# Shaping a nanobody against a clostridial DUF5659 protein

The target is a DUF5659 domain-containing protein from Clostridia.

Target sequence: MREYRTKSINIATVLLTQGVKLKRVEGDREKYFVFEDTEDRPKIIQDFINKELKVNINDFLNNQKNLKNLIFS

Starting nanobody, numbered sequentially like the target: EVQLAESGGGLVEPGGSLRLSCAASGRTSGIQLYGWGRQAPGKQRELVATISDDGSTDYVDSVKGRFTISRDNAKNTVYLQMNSLKPEDTAVYYCNALYPTTRGGFRTSWGQGTQVTVSS

Predicted starting complex, target first:
Amino acid sequence: MREYRTKSINIATVLLTQGVKLKRVEGDREKYFVFEDTEDRPKIIQDFINKELKVNINDFLNNQKNLKNLIFS
Amino acid sequence: EVQLAESGGGLVEPGGSLRLSCAASGRTSGIQLYGWGRQAPGKQRELVATISDDGSTDYVDSVKGRFTISRDNAKNTVYLQMNSLKPEDTAVYYCNALYPTTRGGFRTSWGQGTQVTVSS
Repeated sequence: MREYRTKSINIATVLLTQGVKLKRVEGDREKYFVFEDTEDRPKIIQDFINKELKVNINDFLNNQKNLKNLIFS
Repeated sequence: EVQLAESGGGLVEPGGSLRLSCAASGRTSGIQLYGWGRQAPGKQRELVATISDDGSTDYVDSVKGRFTISRDNAKNTVYLQMNSLKPEDTAVYYCNALYPTTRGGFRTSWGQGTQVTVSS
């Protein structure tokens, strides 16, 4: 199974909000979010970078708060 | 919502072992990731082990080879087997879970913690 790793909290939040599965968190000081990769992942990230991705803002903000709570608690 | 309750902490000599348990209750079927974190006095809580719903695990370097995270789905319970304990492992240990709450929404819940003290 293919995996996608990122240390970007913003990218990780986008992926979580779009329903991409978070498999694990790696690393000691610098955390990497490891997701199950999907065929849609490159387009999701490209749309985010191009400022074309639409997300529910409350879901995004809530999900980022909870990802931060997981790693920085 | 998901509630988490830790148990199994205690006082142990260096080199000893403890097994922590975390009982999950509530809507547990959607939990995507369980984990254990620990907080030593005066420090921020650090994540030490995670286990996904498909059994994939990860550990921080300081506990690799000594700690094992596992789950029993029939009991909705997650365990942390801690072997070869060192004084630097002394902390309050917290169980956590990441799970969906709504379409697109997720929550991280933490338990109230169980004290582990390793001293000679």

Every structure and binding effect described here is a prediction, and none has been measured.

## CDR3 and the target's helices

Would swapping the starting nanobody for G104S/G105R/T108L improve predicted binding? Yes, by a wide margin. In CDR3, S104 keeps a backbone hydrogen bond to target N63, adds one to D59 and touches T17. R105 forms a salt bridge with target D59, which glycine only grazed. L108 trades threonine's hydrogen bonds to target N66 for contact spanning N66, N69 and L70. Any of the three could contribute, and together they become the reference, the design on which variants are built and judged.

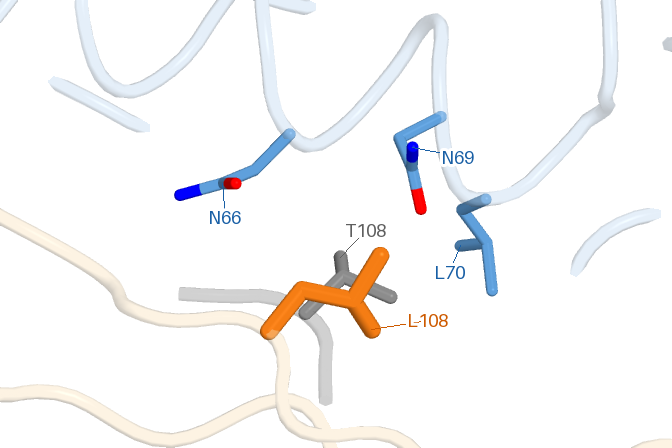
T108L beside target N66, N69 and L70, with the old side chain gray, the new one orange and target residues blue. Throughout, dashed lines are the polar contacts of just the one model drawn; the description keeps to bonds found in a majority of the models.

Is S52V/N96W/S104Q an improvement or a regression in modelled binding? A large regression, so the reference stays. Binder V52 still meets target K23, and W96 gains contact with target L70. Binder Q104, however, loses serine's hydrogen bond to target D59, and bonds to target L22 and R24 vanish elsewhere. Glutamine may be too long here, though its effect is not isolated.

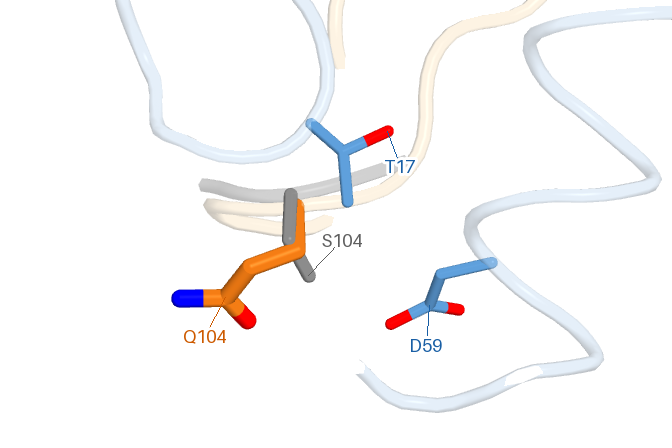
S104Q with target T17 and D59.

## CDR2 and the target's strand

Does T50R/D58G/R103K sacrifice predicted binding strength? Yes, it does, and the variant is dropped. Binder G58 removes an acid from beside target E26, but R50 brings a positive charge close to target K31. Binder K103 loses arginine's hydrogen bond to the backbone of target Q18. The variant may be exchanging one repulsion for another while giving up a bond.

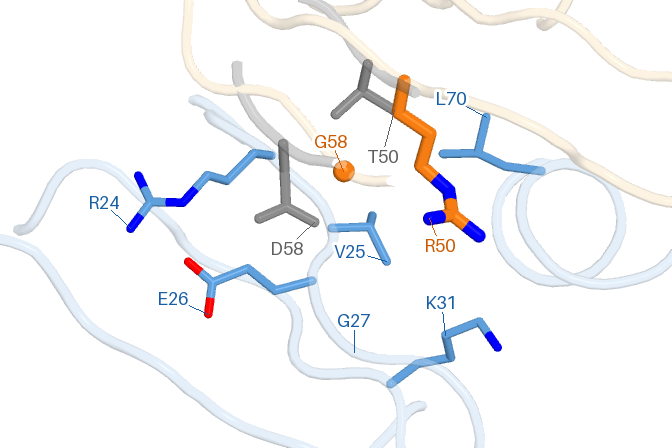
D58G and T50R near target V25, E26 and K31.

Would T57Y improve on the reference? Yes, a large predicted improvement, and it is carried forward. Direct contacts don't explain why, since threonine and tyrosine both just graze target R24. Elsewhere, binder L33 gains contact with target L22, and binder T50 settles against target V25 and hydrogen-bonds to its backbone. The replacement may act indirectly, changing how the nanobody sits along the strand.

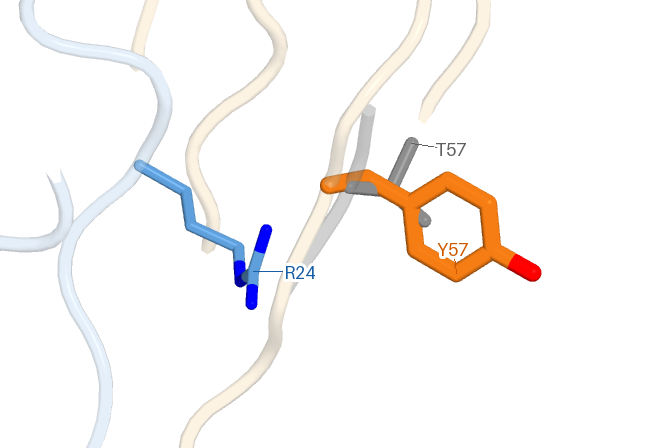
T57Y beside target R24.

In terms of predicted binding, is S56A a step forward or back? A step back, so serine stays. Alanine preserves the contact with target K23 but lacks the hydroxyl that hydrogen-bonds to target R24. Binder T50 also loses its snug fit against target V25. The missing hydrogen bond is the simplest explanation.

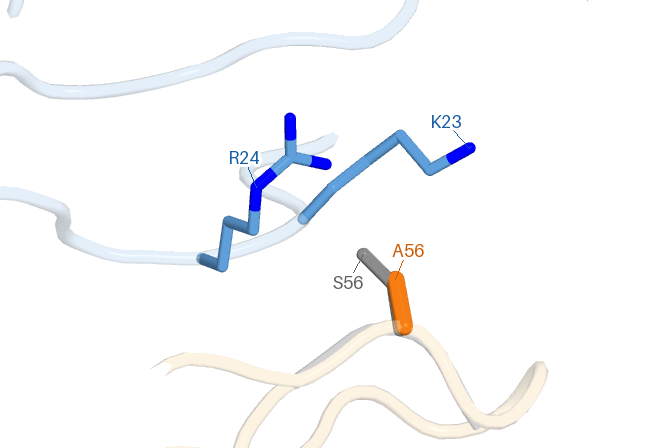
S56A with target K23 and R24.

## Around target L22 and L70

Does Q32E/L98Y/L108Q cost binding strength? Yes, the predicted loss is large, and the reference stands. In the reference, Q32 hydrogen-bonds to the backbone of target L22, L98 brushes that same residue, and L108 lies against target N66, N69 and L70. The variant cannot be placed reliably on the target, so there are no new contacts to interpret.

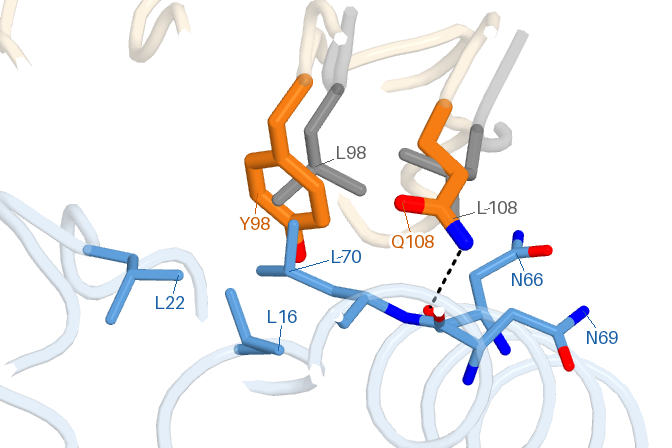
L108Q and L98Y with target L16, L22, N66, N69 and L70.

Would T50R alone make a better binder than the reference? No, it is a major predicted setback. Arginine reaches target L70 but abandons threonine's contact and hydrogen bond with target V25, while binder Q32 lets go of target K21 and L22. Both variants containing R50 fare poorly, suggesting that a long, charged side chain fits badly here. T50 stays.

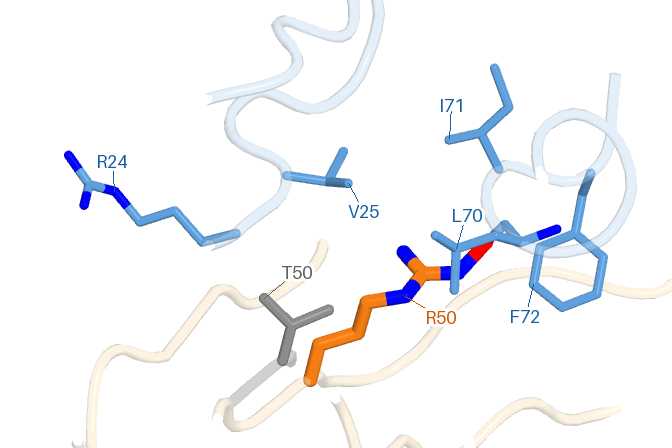
T50R among target R24, V25, L70, I71 and F72.

Is L98I an improvement or a regression? A large regression in computed binding, so leucine is kept. Where leucine lightly touches target L22, isoleucine leans on target L70. Binder Q32 again loses its hold on target K21 and L22. The two side chains are equal in size, but isoleucine branches nearer the backbone, which may shift the neighboring loops.

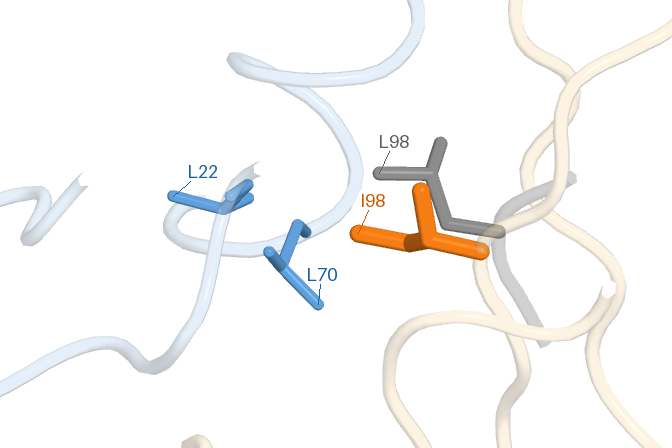
L98I with target L22 and L70.

Does L98H sacrifice binding strength? Yes, predicted strength falls, and leucine again remains. Histidine makes fuller contact with target L16 and L22, yet binder Q32 loses its hydrogen bond and binder D54 its salt bridge to target K21. A polar ring may suit these leucines poorly or displace its neighbors. More contact at one position need not improve the whole interface.

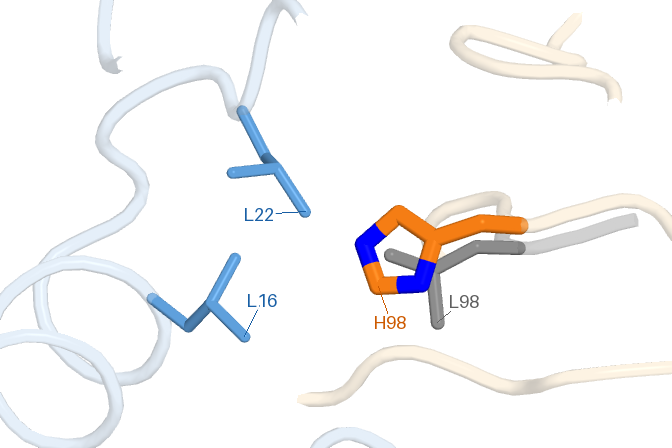
L98H with target L16 and L22.

## The basic stretch from target K21 to R24

Would swapping the reference for Y57L improve predicted binding? No, it's a lateral change, and tyrosine is retained. Leucine also only skims target R24, although binder T50 fits less closely against target V25. Position 57 evidently can do without an aromatic ring or a hydroxyl.

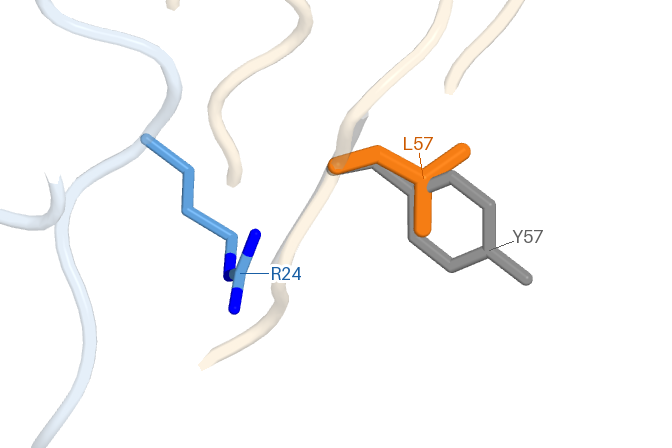
Y57L beside target R24.

Is Y57M a gain or a loss in modelled binding? A loss, leaving the reference unchanged. Methionine likewise makes little contact with target R24, but now binder T50 loses its hydrogen bond to target V25 as well as the close fit. That bond is present with tyrosine and leucine and absent with threonine and methionine, so position 57 may matter by supporting it.

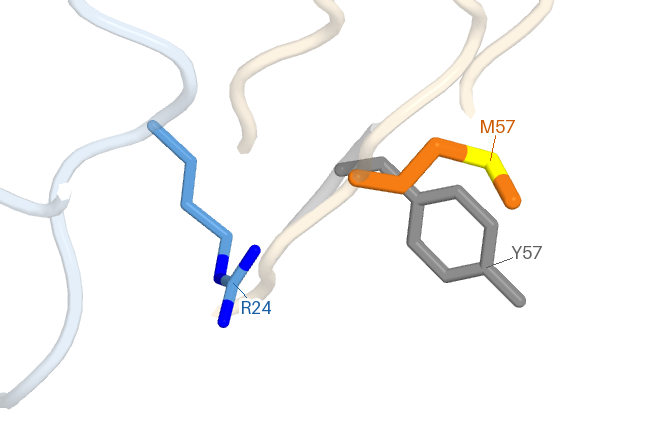
Y57M beside target R24.

Does D54V give up binding strength? No, predicted strength is about preserved, though the replacement is not adopted. Aspartate forms salt bridges with target K21 and K23, whereas valine hardly reaches either. These bridges may be worth little overall, as often happens when charged groups interact nearly as well with water.

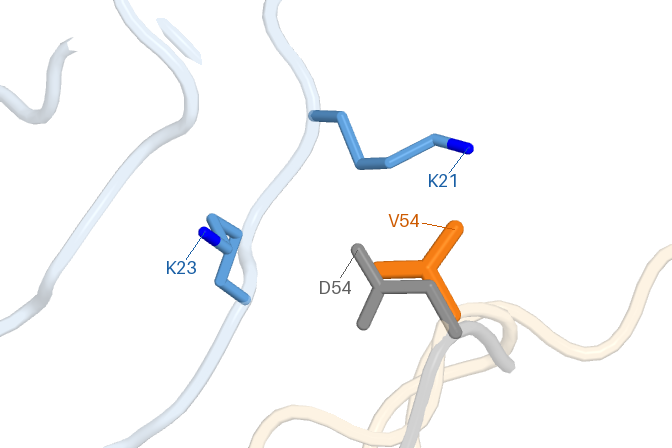
D54V with target K21 and K23.

Would Q32L improve the nanobody's predicted hold on the target? No, it's a setback, and glutamine stays. Leucine still rests against target K21, but its side chain cannot hydrogen-bond to the backbone of target L22. Neighboring binder L33 loses contact with L22 too. Glutamine's amide probably helps fasten CDR1 to this loop.

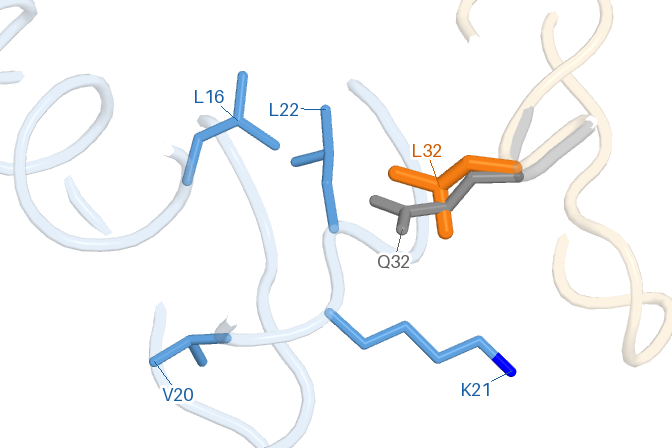
Q32L near target L16, V20, K21 and L22.

Is S52E/D53F/L108Q an improvement or a regression? A severe predicted regression, and it is set aside. The replacements remove binder D53's salt bridge to target K21, enlarge the serine beside target K23 and put a polar group in place of the leucine against target L70. No dependable bound arrangement emerges, so the cause remains unresolved.

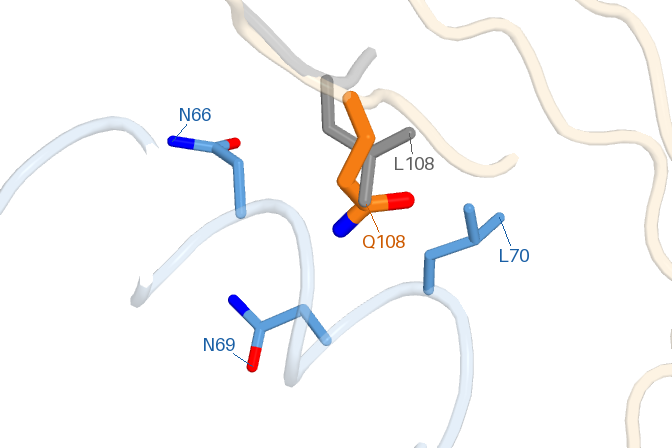
L108Q with target N66, N69 and L70.

## Target E26 and the C-terminal helix

Does D58G alone sacrifice binding strength? No, predicted strength improves, and this becomes the reference. Binder D58 presses against target E26, acid against acid, whereas glycine makes only glancing contact. Relief of that repulsion is the likely benefit. The framework also adjusts, with binder Q44 meeting target F72 and binder R45 hydrogen-bonding to target S73. The earlier T50R/D58G/R103K variant may thus have concealed a useful replacement, although it was built on a different reference.

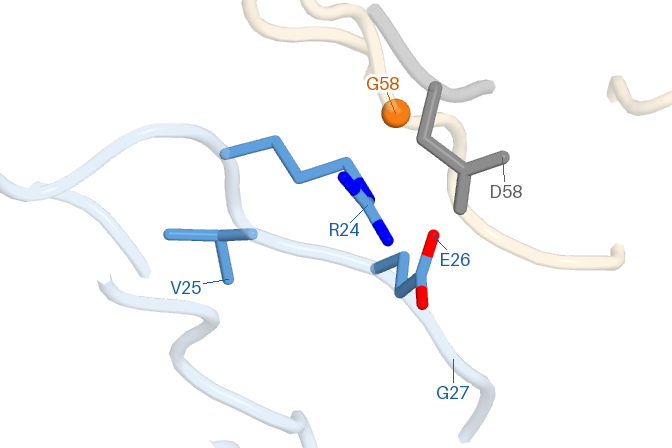
D58G along target R24, V25, E26 and G27.

Would trading the reference for L108D improve predicted binding? No, it's a setback, so leucine is retained. Aspartate keeps contact with target N66 and hydrogen-bonds to N69, but loses leucine's contact with target L70. The new bond probably cannot repay the lost hydrophobic contact and the cost of drawing a charge out of water.

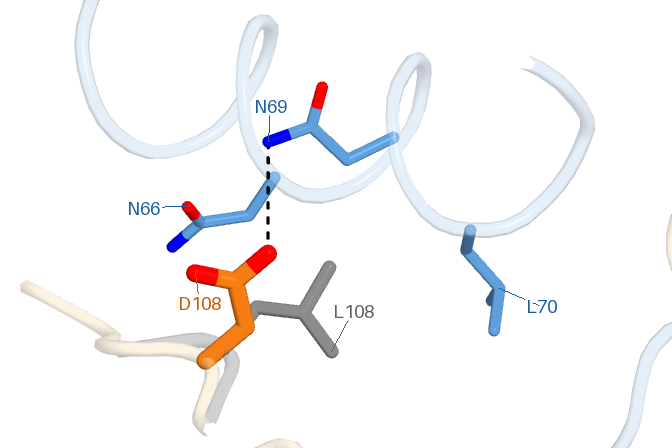
L108D beside target N66, N69 and L70.

## CDR1 and its neighboring loops

In computed binding, is Q32L/G58E/L98W an advance or a regression? A regression, and the reference holds. Binder W98 spreads across target L16, L22, N66, L67 and L70, where leucine made only light contact. But binder L32 loses the hydrogen bond to target L22, and binder E58 returns an acid to the side of target E26. Both echo earlier liabilities, so tryptophan's own effect is unknown.

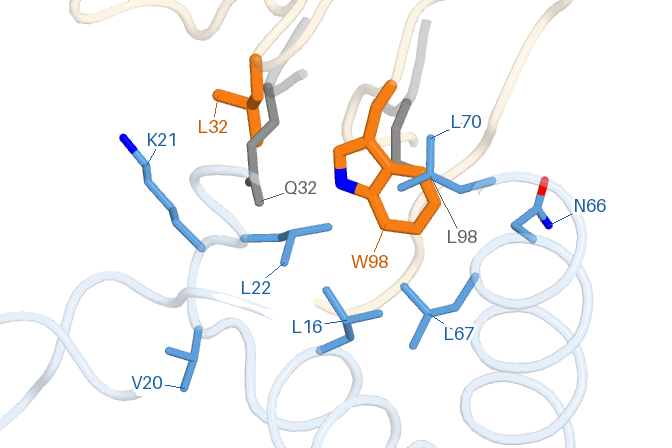
L98W and Q32L among target L16, K21, L22, N66, L67 and L70.

Does L33D/S52R/Y57S cost binding strength? Yes, a great deal in the prediction, and it is not kept. The nanobody adopts a different pose, with positions 33 and 52 leaving target L22 and K23. Binder D33 instead pairs with target R41, binder R52 pairs with target D37, and binder S57 grazes target E39. An acid beside leucine and an arginine beside lysine plausibly disfavor the original site, though no single replacement can be blamed.

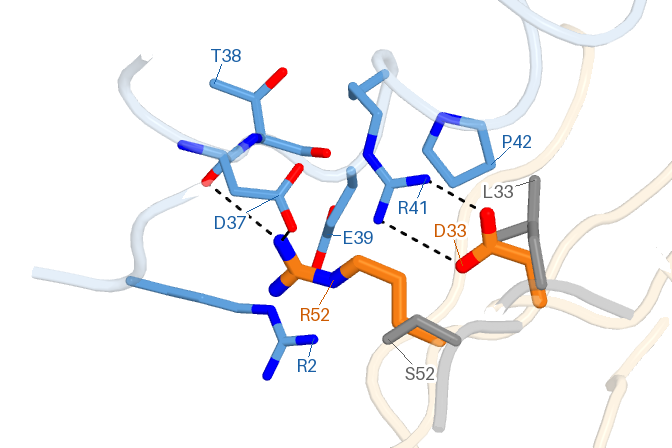
S52R and L33D near target R2, D37, R41 and P42, with the old binder laid onto the new pose.

## What this target wants from a binder

The best design overall carries T57Y/D58G/G104S/G105R/T108L. It is predicted to bind far better than the start, and its interface is modelled with confidence.

Final sequence: EVQLAESGGGLVEPGGSLRLSCAASGRTSGIQLYGWGRQAPGKQRELVATISDDGSYGYVDSVKGRFTISRDNAKNTVYLQMNSLKPEDTAVYYCNALYPTTRSRFRLSWGQGTQVTVSS

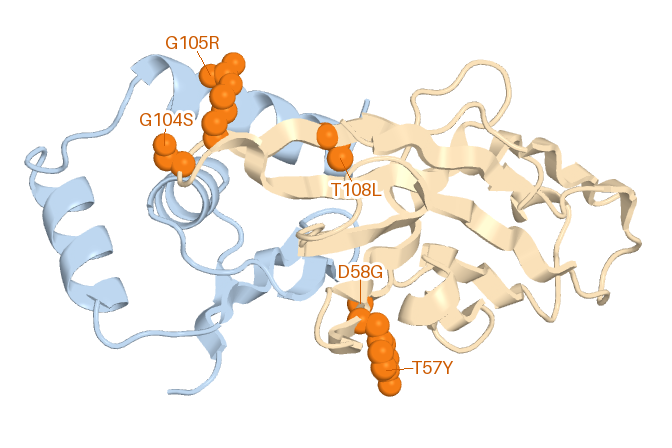
The whole final complex, with the target pale blue, the binder pale orange and side chains that differ from the start as orange spheres.

Along the target's helices, the predictions favor a CDR3 with small, polar S104 and positive R105 at target D59, plus hydrophobic L108 against target L70. These are supported mainly as a set. Between them, binder F106 rests on target L16 and makes backbone hydrogen bonds to the helix asparagines.

Along the target's strand and the loop before it, they favor hydrogen bonding: binder Q32 to the backbone of L22, binder T50 to the backbone of V25, and binder S56 to R24. Tyrosine or leucine does best at binder position 57, apparently indirectly, and glycine beats aspartate at 58. Leucine remains preferred at 98 despite its light contact, while binder D54's salt bridges appear dispensable.

The predictions argue against an acid facing target E26, arginine at binder position 50, aspartate at 108, and replacements that gain local contact at the expense of the hydrogen bonds to the target's backbone.